Scientist: A glutamine sits between an isoleucine and a leucine on one helix of this site, a polar side chain in greasy company. The target is the DNA-binding protein Tpen_0471 from Thermofilum pendens, and the binder is an antibody Fv.

Target sequence: MSYDEGGEELEEIKRRKLLEYQRALEAEKAKEEQKAREEAMRQEILRRILTPEARARLSNLKLVKPELVEALEIQLIQLAESRSVRVPIDDETLKQILARLYEAQRAREVKFRVSF

Starting design: VH: QVQLVESGGGVVRPGRSLRLSCAASGFFFRYYGMNWVRQAPGKGLEWVAYISFLSSEAYYRDSVKGRFTISRDDSKNTLYLQMNSLRTEDTAVYYCARQNLILLRGGALAYYMDVWGLGTTVTVSS VL: DIVMTQSPLSLSVTPGEPASISCRSSQSLEDSNGNSYLDWYLQKPGHSPQLLIYLASNRASGVPDRFSGSGSGTEYTLKISRVEAEDVGVYYCMQGLGAPQTFGQGTKLEIK

Computed backbone of the complex, before any changes:
């Protein structure tokens, strides 16, 4: 092969790698945007199913334990959808749930039942 | 209304693969853990696999671990069971079931399988 | 694995009469707060399973008052105060305390 043909093949390889990198960046950006939209939808649902005081308690806890609170937010939506609790969920009910989660974690049984 | 509909069952020889699907509607699928439960002809119920909401953590009964893969696509409201290296003892009706949460007095939380699909039949025969 | 054992495995009941099904576990199904992680399911002929009782004694939505659950520790009972024709099917207990979840063998209820 001539030097010019080898140069053109090398440039095509470089161009393809750049395009692959750019597509990976676009895919990551799209994934982050989808996560933001899903979070916004979840917060809108919570605004309808929690009293303002209960929402404030969760917001404060989320600053310290964001992963625990995200799981709890979804659990509260499950409870509301199944009609297992009065809506809106008030602060007293939320405190009872939190107290039981804390007790269960200390008792080493939360992982089997709550996770599963 | 909440619905689960399985598909993808069929008749295959031992050692082959099948992929089961469970289409969900009428609820926020991404917010629920999901199970596969099977029932061999004339036999009782046997739990197979579970996948959690949020983190998509997967759990399996020992006899299918390494052969079956549970997965979910929340954008399509669909649960999957990839079944590889099928054996005659895997012959069963396969149900998907939604894991739901209930609040008891005093803040106790409990999970149970509240909604079940219609089932799809897998037959593995030589 | 937690082994769940049902008895009887089969029973025939005259309509209007009571029925009782027992379920025993190989270990306690209670957590440290006294909750019993034992559920009952009914599979009617030609249908998928449906939840009847959760946490030993709580009736699921839409389940008639004639169904009741009781028990603690390792021994649990499902009672039907007055069996009706629609109650025919196979009853399963299931434990949800330990992974993996496990079912009893089933109890087939028939009408005489």
């Amino acid at each position: 092969m001539s030097y010019d043909e080898g140069g053109e093949e090398l440039e095509e390889i470089k161009r393809r790698k750049l395009l692959e990198y750019q597509r990976a960046l676009e895919a990551e950006k799209a994934k982050e945007e989808q996560k933001a939209r899903e979070e916004a939808m979840r917060q809108e649902i919570l605004r309808r199913i929690l009293t303002p005081e209960a929402r404030a308690r969760l917001s404060n806890l989320k600053l310290v334990k964001p992963e625990l609170v995200e799981a709890l937010e979804i659990q509260l939506i499950q409870l509301a959808e199944s009609r297992s609790v009065r809506v809106p969920i008030d602060d007293e009910t939320l405190k009872q749930i939190l107290a039981r989660l804390y007790e269960a974690q200390r008792a080493r049984e939360v992982k089997f039942r709550v996770s599963f | 209304q909440v619905q689960l509909v399985e598909s993808g069952g069929g008749v295959v020889r031992p050692g082959r693969s099948l992929r089961l699907s469970c289409a969900a509607s009428g609820f926020f699928f991404r917010y629920y853990g999901m199970n596969w439960v099977r029932q061999a002809p004339g036999k009782g119920l046997e739990w197979v696999a579970y996948i959690s909401f949020l983190s998509s953590e997967a759990y399996y009964r020992d006899s299918v671990k390494g052969r079956f893969t549970i997965s979910r696509d929340d954008s399509k409201n669909t649960l999957y069971l990839q079944m590889n290296s099928l054996r005659t003892e895997d012959t069963a009706v396969y149900y998907c079931a939604r894991q739901n949460l209930i609040l008891l007095r005093g803040g106790a939380l409990a999970y149970y399988m509240d909604v079940w699909g219609l089932g799809t039949t897998v037959t593995v025969s030589s | 694995d937690i082994v769940m054992t049902q008895s009887p495995l089969s029973l025939s009941v005259t309509p209007g009469e009571p029925a009782s099904i027992s379920c025993r576990s190989s270990q306690s199904l209670e957590d440290s707060n006294g909750n019993s992680y034992l559920d009952w399911y009914l599979q009617k002929p030609g249908h998928s399973p449906q939840l009847l009782i959760y946490l030993a004694s709580n009736r699921a939505s839409g389940v008639p008052d004639r169904f009741s659950g009781s028990g603690s520790g390792t021994e649990y009972t499902l009672k039907i105060s007055r069996v009706e024709a629609e109650d025919v099917g196979v009853y399963y207990c299931m434990q949800g305390l330990g992974a993996p979840q496990t079912f009893g063998q089933g109890t087939k209820l028939e009408i005489k």

Colleague: That is Gln78. Every structure and binding effect we discuss is computed, not measured. Numbering is sequential along each chain, with H: for heavy, L: for light and no prefix for the target. Initially, all three heavy-chain CDR loops meet the helix spanning Glu70 to Ser82. CDR-H1 also reaches Glu38 and Ile45, while CDR-H3 extends to Ile97 and Leu101.

Scientist: What happens in the first round, with H:Arg30→Ser/H:Tyr31→Phe/L:Ala99→Leu?

Colleague: Predicted affinity is about the same, so the starting design stays. In CDR-H1, serine gives up the salt bridge to Glu38, while H:Phe31 keeps tyrosine's contacts and adds Arg42 and Ile45. In CDR-L3, L:Leu99 reaches Val114. The extra packing may offset the lost charge pair.

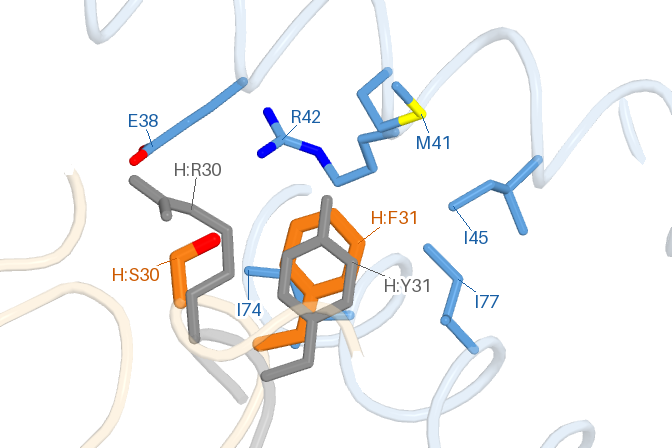
H:Tyr31→Phe and H:Arg30→Ser near Glu38, Arg42 and Ile74, with old side chains gray, new ones orange and target residues blue. The close-ups each come from a single predicted structure, whose polar contacts are dashed; the text goes by what most predictions agree on, which may be fewer bonds.

Scientist: And H:Tyr50→Ile/H:Leu54→Glu/H:Gly106→Tyr?

Colleague: That is a predicted loss, and it is dropped. H:Leu54 in CDR-H2 lies against Glu70, Ala71 and Ile74. Glutamate trades this for a salt bridge to Arg42, but sits near the negative Glu70. That repulsion, and a lost backbone hydrogen bond between H:Tyr31 and Gln78, may outweigh H:Ile50's new packing against Phe112 and Phe116.

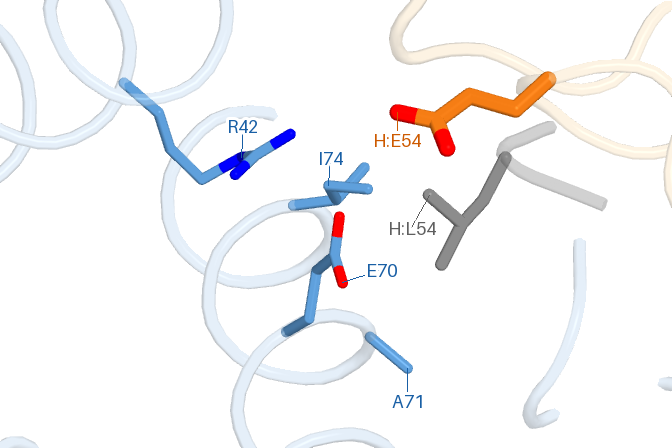
H:Leu54→Glu beside Arg42, Glu70, Ala71 and Ile74.

Scientist: What about H:Arg30→Ser/H:Tyr31→Phe/H:Asn100→Leu?

Colleague: This is predicted to improve binding and becomes the best design so far. Where asparagine only grazes the helix, H:Leu100 in CDR-H3 rests against Gln78, Glu81 and Ser82. The pose shifts, H:Leu101 gains a backbone hydrogen bond with Gln78, and H:Ser30 bonds to Glu38. Both CDR-H1 mutations appear in the neutral first round, which points toward H:Leu100, although L:99 differs too. Even polar side chains offer carbon surface for a leucine to cover.

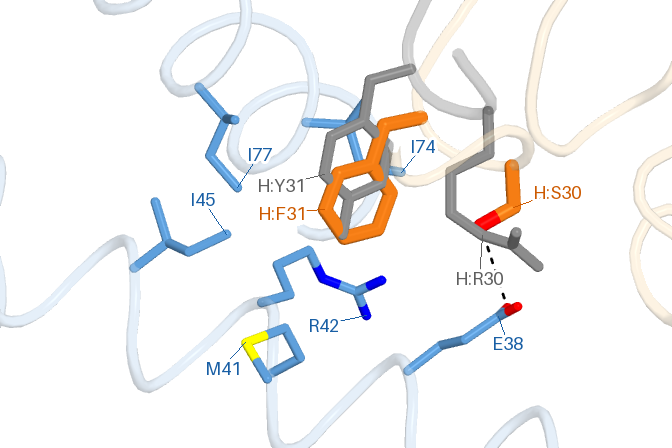
H:Tyr31→Phe and H:Arg30→Ser with Glu38, Arg42, Ile74 and Ile77.

Scientist: From there, how does H:Ile102→Val/L:Ala99→Ile/L:Gln101→Leu do?

Colleague: It is predicted to be harmless but no better, and is not kept. The shorter H:Val102 draws back from Ser84. Both new CDR-L3 side chains meet Phe112 in the target's tail as the pose shifts, without a net benefit.

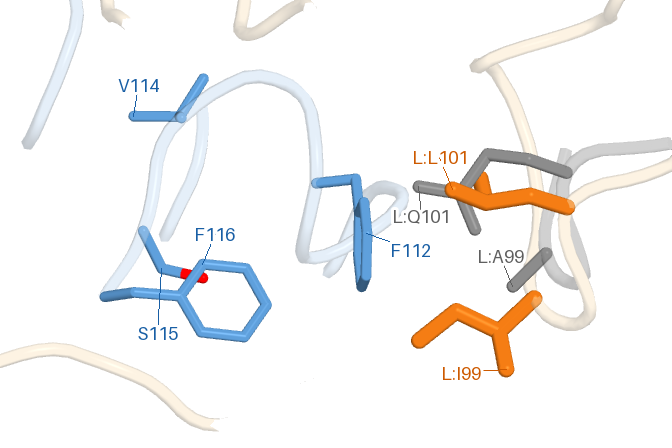
L:Ala99→Ile and L:Gln101→Leu near Phe112, Val114 and Phe116.

Scientist: What comes of H:Tyr50→Met/H:Leu109→Phe/H:Tyr111→Met?

Colleague: A large predicted loss, so it is discarded. H:Met50 moves from Phe116 to Ser115, H:Phe109 adds Leu79 and Arg100 to its Leu101 contact, and H:Met111 engages Arg113 and Phe116. The pose shifts and H:Tyr59 leaves Phe116, but the contacts don't explain so large a drop.

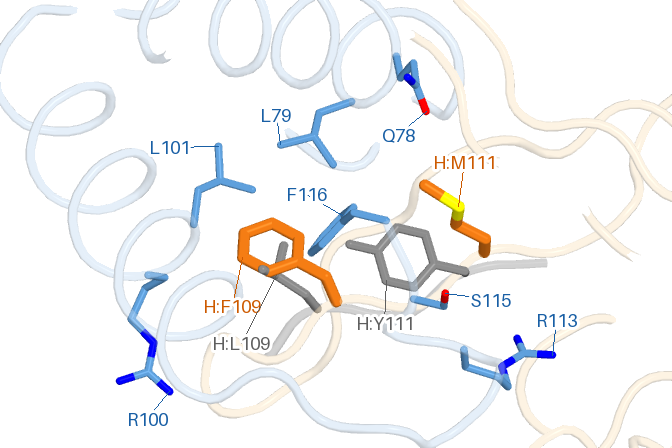
H:Leu109→Phe and H:Tyr111→Met among Leu79, Leu101, Arg113 and Phe116.

Scientist: And with H:Leu54→Asp/H:Leu101→Lys/H:Ile102→Val?

Colleague: Predicted affinity is far lower, and none of it carries forward. No reliable pose emerges, so only the old contacts can guide us. H:Leu101 nestles against Gln75, Gln78 and Leu79, where burying lysine's charge could be costly, and aspartate at H:54 might repel Glu70.

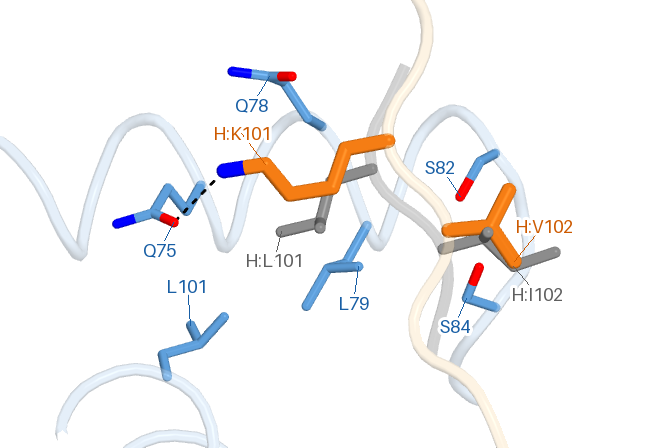
H:Leu101→Lys and H:Ile102→Val with Gln75, Gln78, Leu79 and Ser84.

Scientist: How about H:Ser30→Asn/H:Ile102→Leu/H:Gly106→Glu?

Colleague: These are expected to hurt and are left out. H:Asn30 loses serine's hydrogen bond to Glu38, and H:Leu102 contacts Ser82 instead of Ser84. H:Glu106 loses glycine's backbone hydrogen bond with Arg100 and finds no lasting partner. The missing bonds may account for the decline.

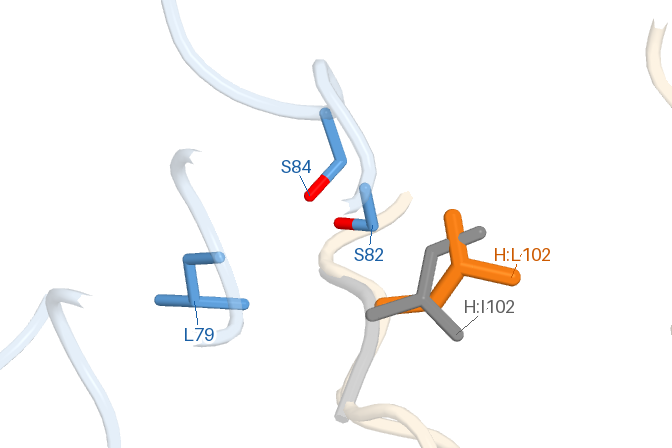
H:Ile102→Leu near Leu79, Ser82 and Ser84.

Scientist: What does H:Phe53→Tyr/H:Gln99→Asn/L:Ala99→Leu do?

Colleague: It is predicted to impair binding, so the best design so far stands. Either ring at H:53 lies on Ile74, H:99 stays marginal, and L:Leu99 reaches Val114. However, the pose shifts, taking H:Phe31 off Ile74 and H:Leu54 off Glu70 and Ala71. Looser packing along that helix is a plausible cause.

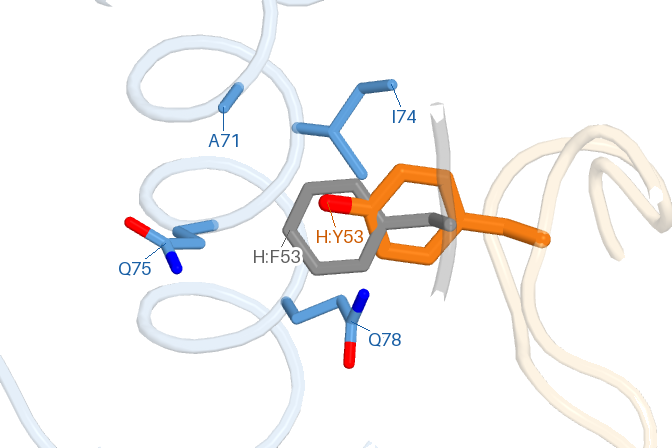
H:Phe53→Tyr beside Ala71, Ile74, Gln75 and Gln78.

Scientist: And H:Tyr32→Gln/H:Leu54→Arg/L:Gln101→Ile?

Colleague: The predicted loss is large, and the set is dropped. H:Gln32 gives up tyrosine's packing on Gln78 and Glu81 and its hydrogen bond to Glu81. H:Arg54 forms salt bridges with Glu38 and Glu70 but approaches the positive Arg42. In the shifted pose, Gln78 also loses H:Leu100's packing and H:Leu101's backbone bond. New salt bridges apparently cannot replace that central grip.

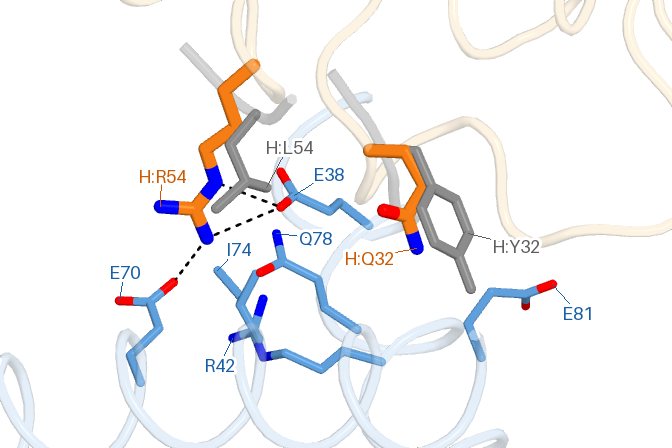
H:Leu54→Arg and H:Tyr32→Gln near Glu38, Arg42, Glu70, Gln78 and Glu81, with the old binder laid onto the new pose.

Scientist: What about H:Phe53→Tyr/H:Leu103→Met/L:Gly98→Gln?

Colleague: Predicted affinity is higher, and all three carry forward. This time H:Tyr53 hydrogen-bonds to Gln75 while staying on Ile74. The flexible H:Met103 in CDR-H3 keeps the Leu79 contact and the backbone bond with Ser84, and extends to Ile97 and Arg100. L:Gln98 has no stable partner. Either heavy-chain mutation could contribute, though tyrosine also appears in an earlier losing set.

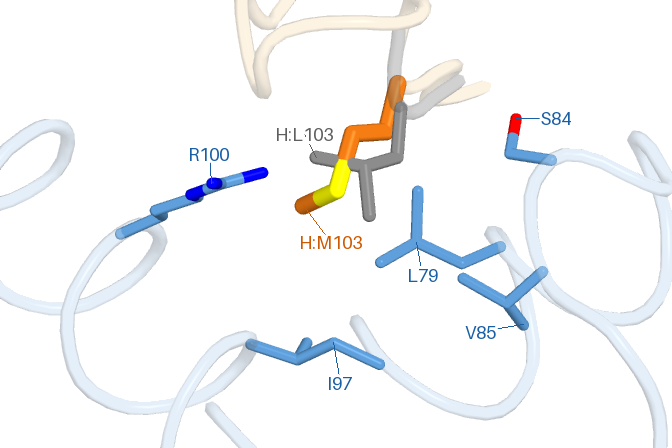
H:Leu103→Met among Leu79, Ser84, Ile97 and Arg100.

Scientist: On that design, how does H:Ile102→Val/H:Tyr112→Val/L:Ala99→Leu fare?

Colleague: It gives a predicted gain and becomes the best design so far. L:Leu99 meets Val114, which alanine doesn't reach. Both CDR-H3 valines retreat from Ser82, and H:Met103 leaves Arg100. The contacts don't settle the cause: H:Val102 and L:Leu99 have each appeared in neutral and losing sets, and H:Val112 has no consistent contact with the target.

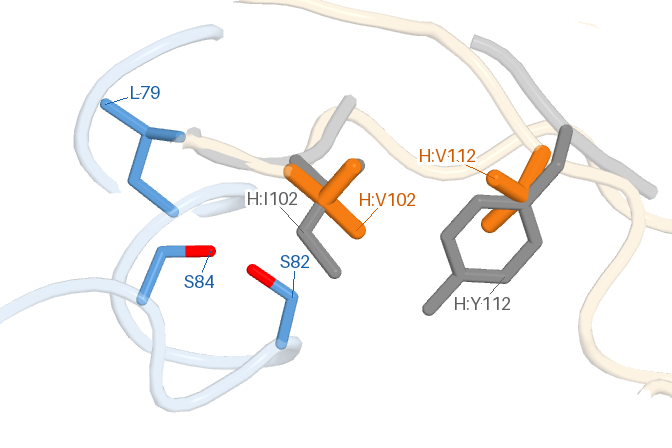
H:Ile102→Val and H:Tyr112→Val with Leu79, Ser82 and Ser84.

Scientist: What happens with H:Phe28→Thr/H:Tyr53→Phe/L:Ala60→Phe?

Colleague: Predicted binding hardly changes, so nothing is adopted. In CDR-H1, H:Thr28 holds Met41 but no longer reaches Ile45. H:Phe53 replaces the hydrogen bond to Gln75 with packing, and L:Phe60 in CDR-L2 stays off the target. Fresh contacts elsewhere with Phe112 and Phe116 may compensate.

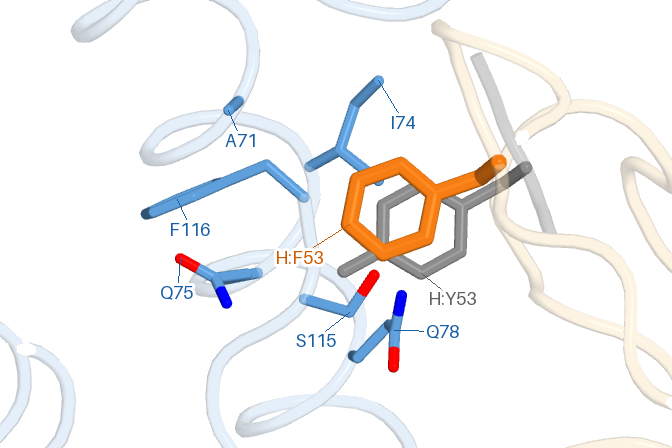
H:Tyr53→Phe near Ile74, Gln75 and Phe116.

Scientist: And H:Val102→Ile/H:Met103→Leu/H:Leu109→Ile?

Colleague: They are expected neither to help nor to hurt, and are not kept. H:Ile102 stays peripheral, H:Leu103 reproduces methionine's contacts, and H:Ile109 keeps Arg100 but loses Leu101. Two of these undo accepted mutations, suggesting that neither valine at H:102 nor methionine at H:103 is essential.

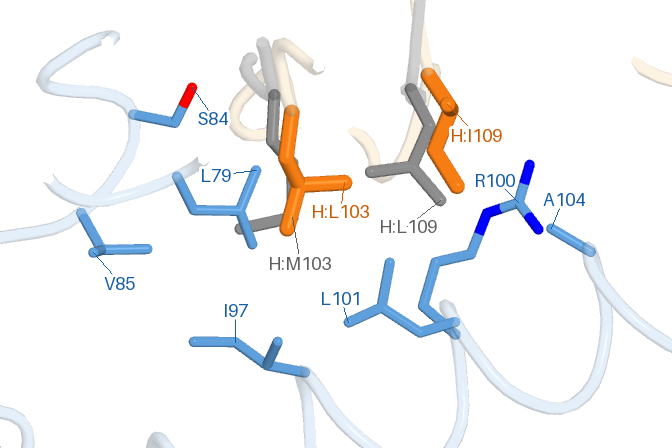
H:Met103→Leu and H:Leu109→Ile among Leu79, Ile97, Arg100 and Leu101.

Scientist: How does H:Phe28→Met/H:Leu54→Asn/L:Gly96→Ile compare?

Colleague: Predicted affinity is level, leaving the design unchanged. H:Met28 swaps Ile45 for Glu38. H:Asn54 lets go of Glu70, Ala71 and Ile74, while L:Ile96 gains packing and a backbone bond with Ser115. So the leucine at H:54 seems dispensable, at least when its replacement is uncharged and other contacts form.

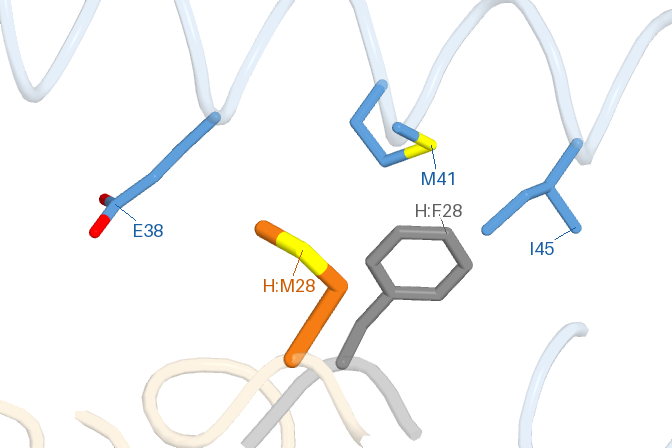
H:Phe28→Met beside Glu38, Met41 and Ile45.

Scientist: What of H:Phe28→Leu/H:Ala110→Thr/L:Glu30→Leu?

Colleague: The set is predicted to be harmless, with no gain to keep. H:Leu28 retains Ile45 but loses Met41, H:Thr110 adds a hydrogen bond to Arg113, and L:30 remains outside the interface. Meanwhile H:Met103 slips off Leu79, so gains and losses may cancel.

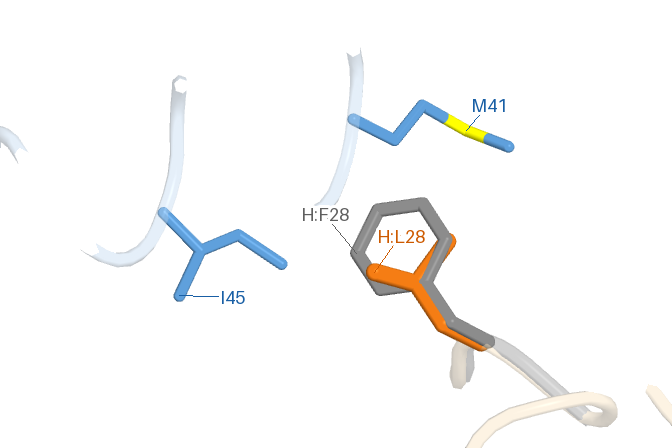
H:Phe28→Leu next to Met41 and Ile45.

Scientist: And H:Tyr53→Phe/H:Met103→Gln/H:Gly106→Asn?

Colleague: That brings a slight predicted loss and is set aside. H:Gln103 keeps the backbone bond with Ser84 but leaves Leu79 and Ile97 for Val85. An amide probably suits that hydrophobic patch less than methionine or leucine does. H:Phe53 loses the Gln75 bond and reaches Phe116, while H:Asn106 takes over backbone bonding with Arg100 from H:Gly107.

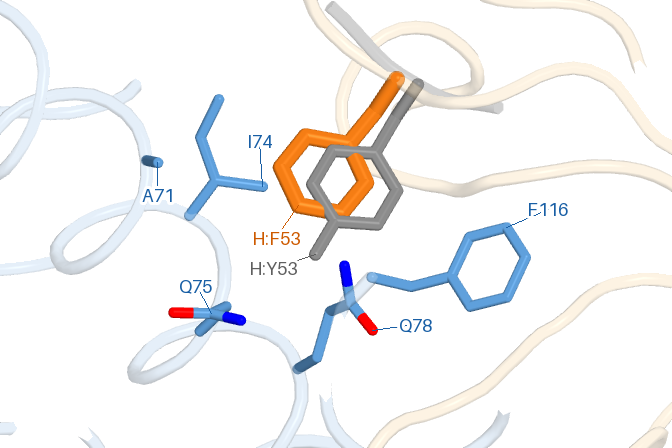
H:Tyr53→Phe with Ala71, Ile74, Gln75 and Phe116.

Scientist: What does H:Arg98→Tyr/H:Gly107→Tyr/L:Leu97→Gln give?

Colleague: It is predicted to impair binding greatly and is discarded. At the base of CDR-H3, H:Tyr98 cannot replace arginine's salt bridge to Glu81. H:Tyr107 trades a backbone bond with Arg100 for packing on Gln96 and Arg100, and L:97 stays marginal. H:Leu100 leaves Gln78, H:Leu101 loses its backbone bond there, and H:Met103 leaves Leu79, suggesting that the loop is less well seated.

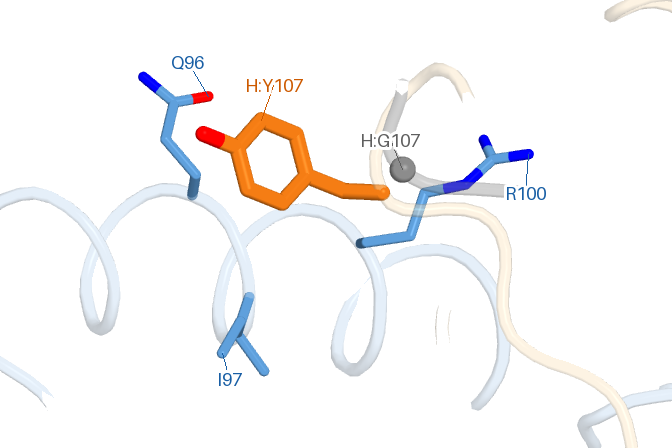
H:Gly107→Tyr near Gln96, Ile97 and Arg100.

Scientist: How about H:Tyr53→Phe/H:Gly106→Thr/L:Gly96→Ser?

Colleague: No real change in binding is predicted, so the best design so far stays. H:Phe53 gives up the Gln75 bond but adds Val114, Ser115 and Phe116. H:Thr106 supplies the backbone bond with Arg100 that H:Gly107 loses, and L:Ser96 merely brushes Arg108. It looks like an even exchange.

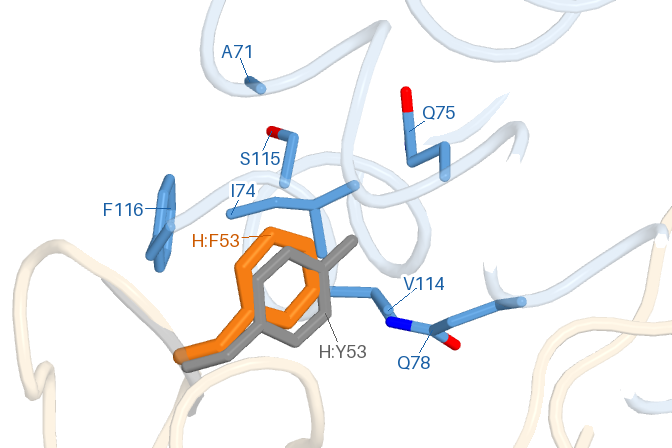
H:Tyr53→Phe among Ile74, Gln75, Val114, Ser115 and Phe116.

Scientist: And H:Leu101→Thr/H:Val102→Ser/L:Tyr37→Asp?

Colleague: These are expected to hurt badly and are dropped. H:Thr101 keeps leucine's partners and adds hydrogen bonds to Gln75 and Gln78, H:Ser102 bonds to Ser84, and L:Asp37 in CDR-L1 forms a salt bridge with Lys111. H:Arg98 loses its packing on Glu81, but the contacts alone don't explain the loss. Polar groups must shed water to bind, and their new bonds may not repay that cost or replace a buried leucine.

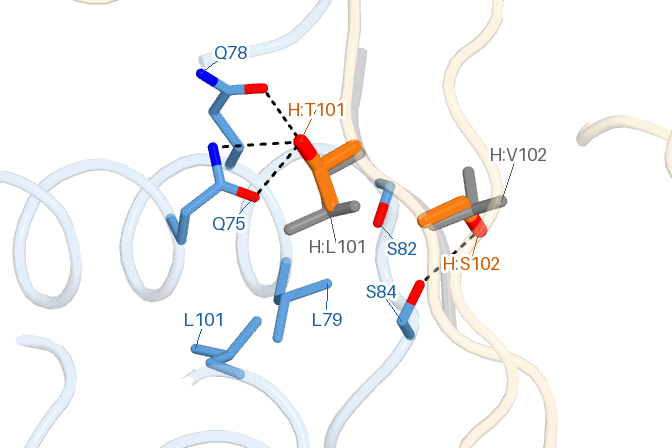
H:Leu101→Thr and H:Val102→Ser beside Gln75, Gln78, Leu79 and Ser84.

Scientist: Which design is best overall?

Colleague: The one carrying H:Arg30→Ser/H:Tyr31→Phe/H:Asn100→Leu, then H:Phe53→Tyr/H:Leu103→Met/L:Gly98→Gln, then H:Ile102→Val/H:Tyr112→Val/L:Ala99→Leu. Its predicted affinity is far higher than the starting design's, and its interface is modelled with confidence.

Final design: VH: QVQLVESGGGVVRPGRSLRLSCAASGFFFSFYGMNWVRQAPGKGLEWVAYISYLSSEAYYRDSVKGRFTISRDDSKNTLYLQMNSLRTEDTAVYYCARQLLVMLRGGALAYVMDVWGLGTTVTVSS VL: DIVMTQSPLSLSVTPGEPASISCRSSQSLEDSNGNSYLDWYLQKPGHSPQLLIYLASNRASGVPDRFSGSGSGTEYTLKISRVEAEDVGVYYCMQGLQLPQTFGQGTKLEIK

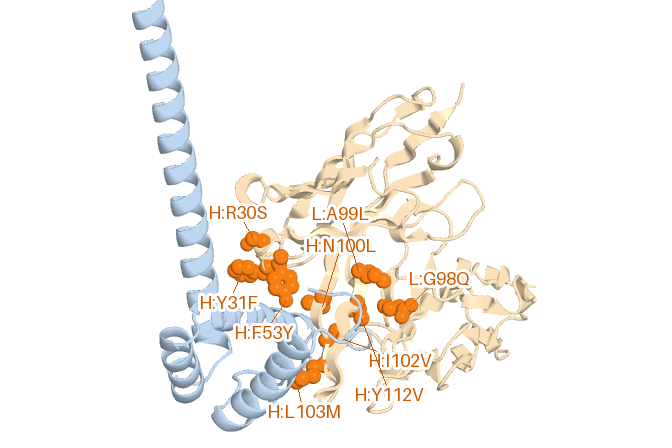
The whole final complex, with the target pale blue, the binder pale orange and side chains that differ from the start as orange spheres.

Scientist: So what does this target want from a binder?

Colleague: The predictions favor hydrophobic cover around Gln78, secured by backbone hydrogen bonds. That means leucines at H:100 and H:101, aromatic rings at H:31 and H:32, and H:Arg98 paired with Glu81. They also favor methionine or leucine at H:103 against Leu79 and Ile97, and tyrosine or phenylalanine at H:53 on Ile74. H:28 tolerates several side chains, and leucine at L:99 fits against Val114, though extra contacts with the tail often bring no gain.

Because the mutations come in groups, each preference is an inference. With that caution, the predictions favor avoiding a charge at H:54, where Arg42 and Glu70 present both signs, a polar or charged side chain at H:101, and the removal of H:Tyr32 or H:Arg98. Above all, they favor keeping the packing around Gln78 over trading it for new hydrogen bonds or salt bridges.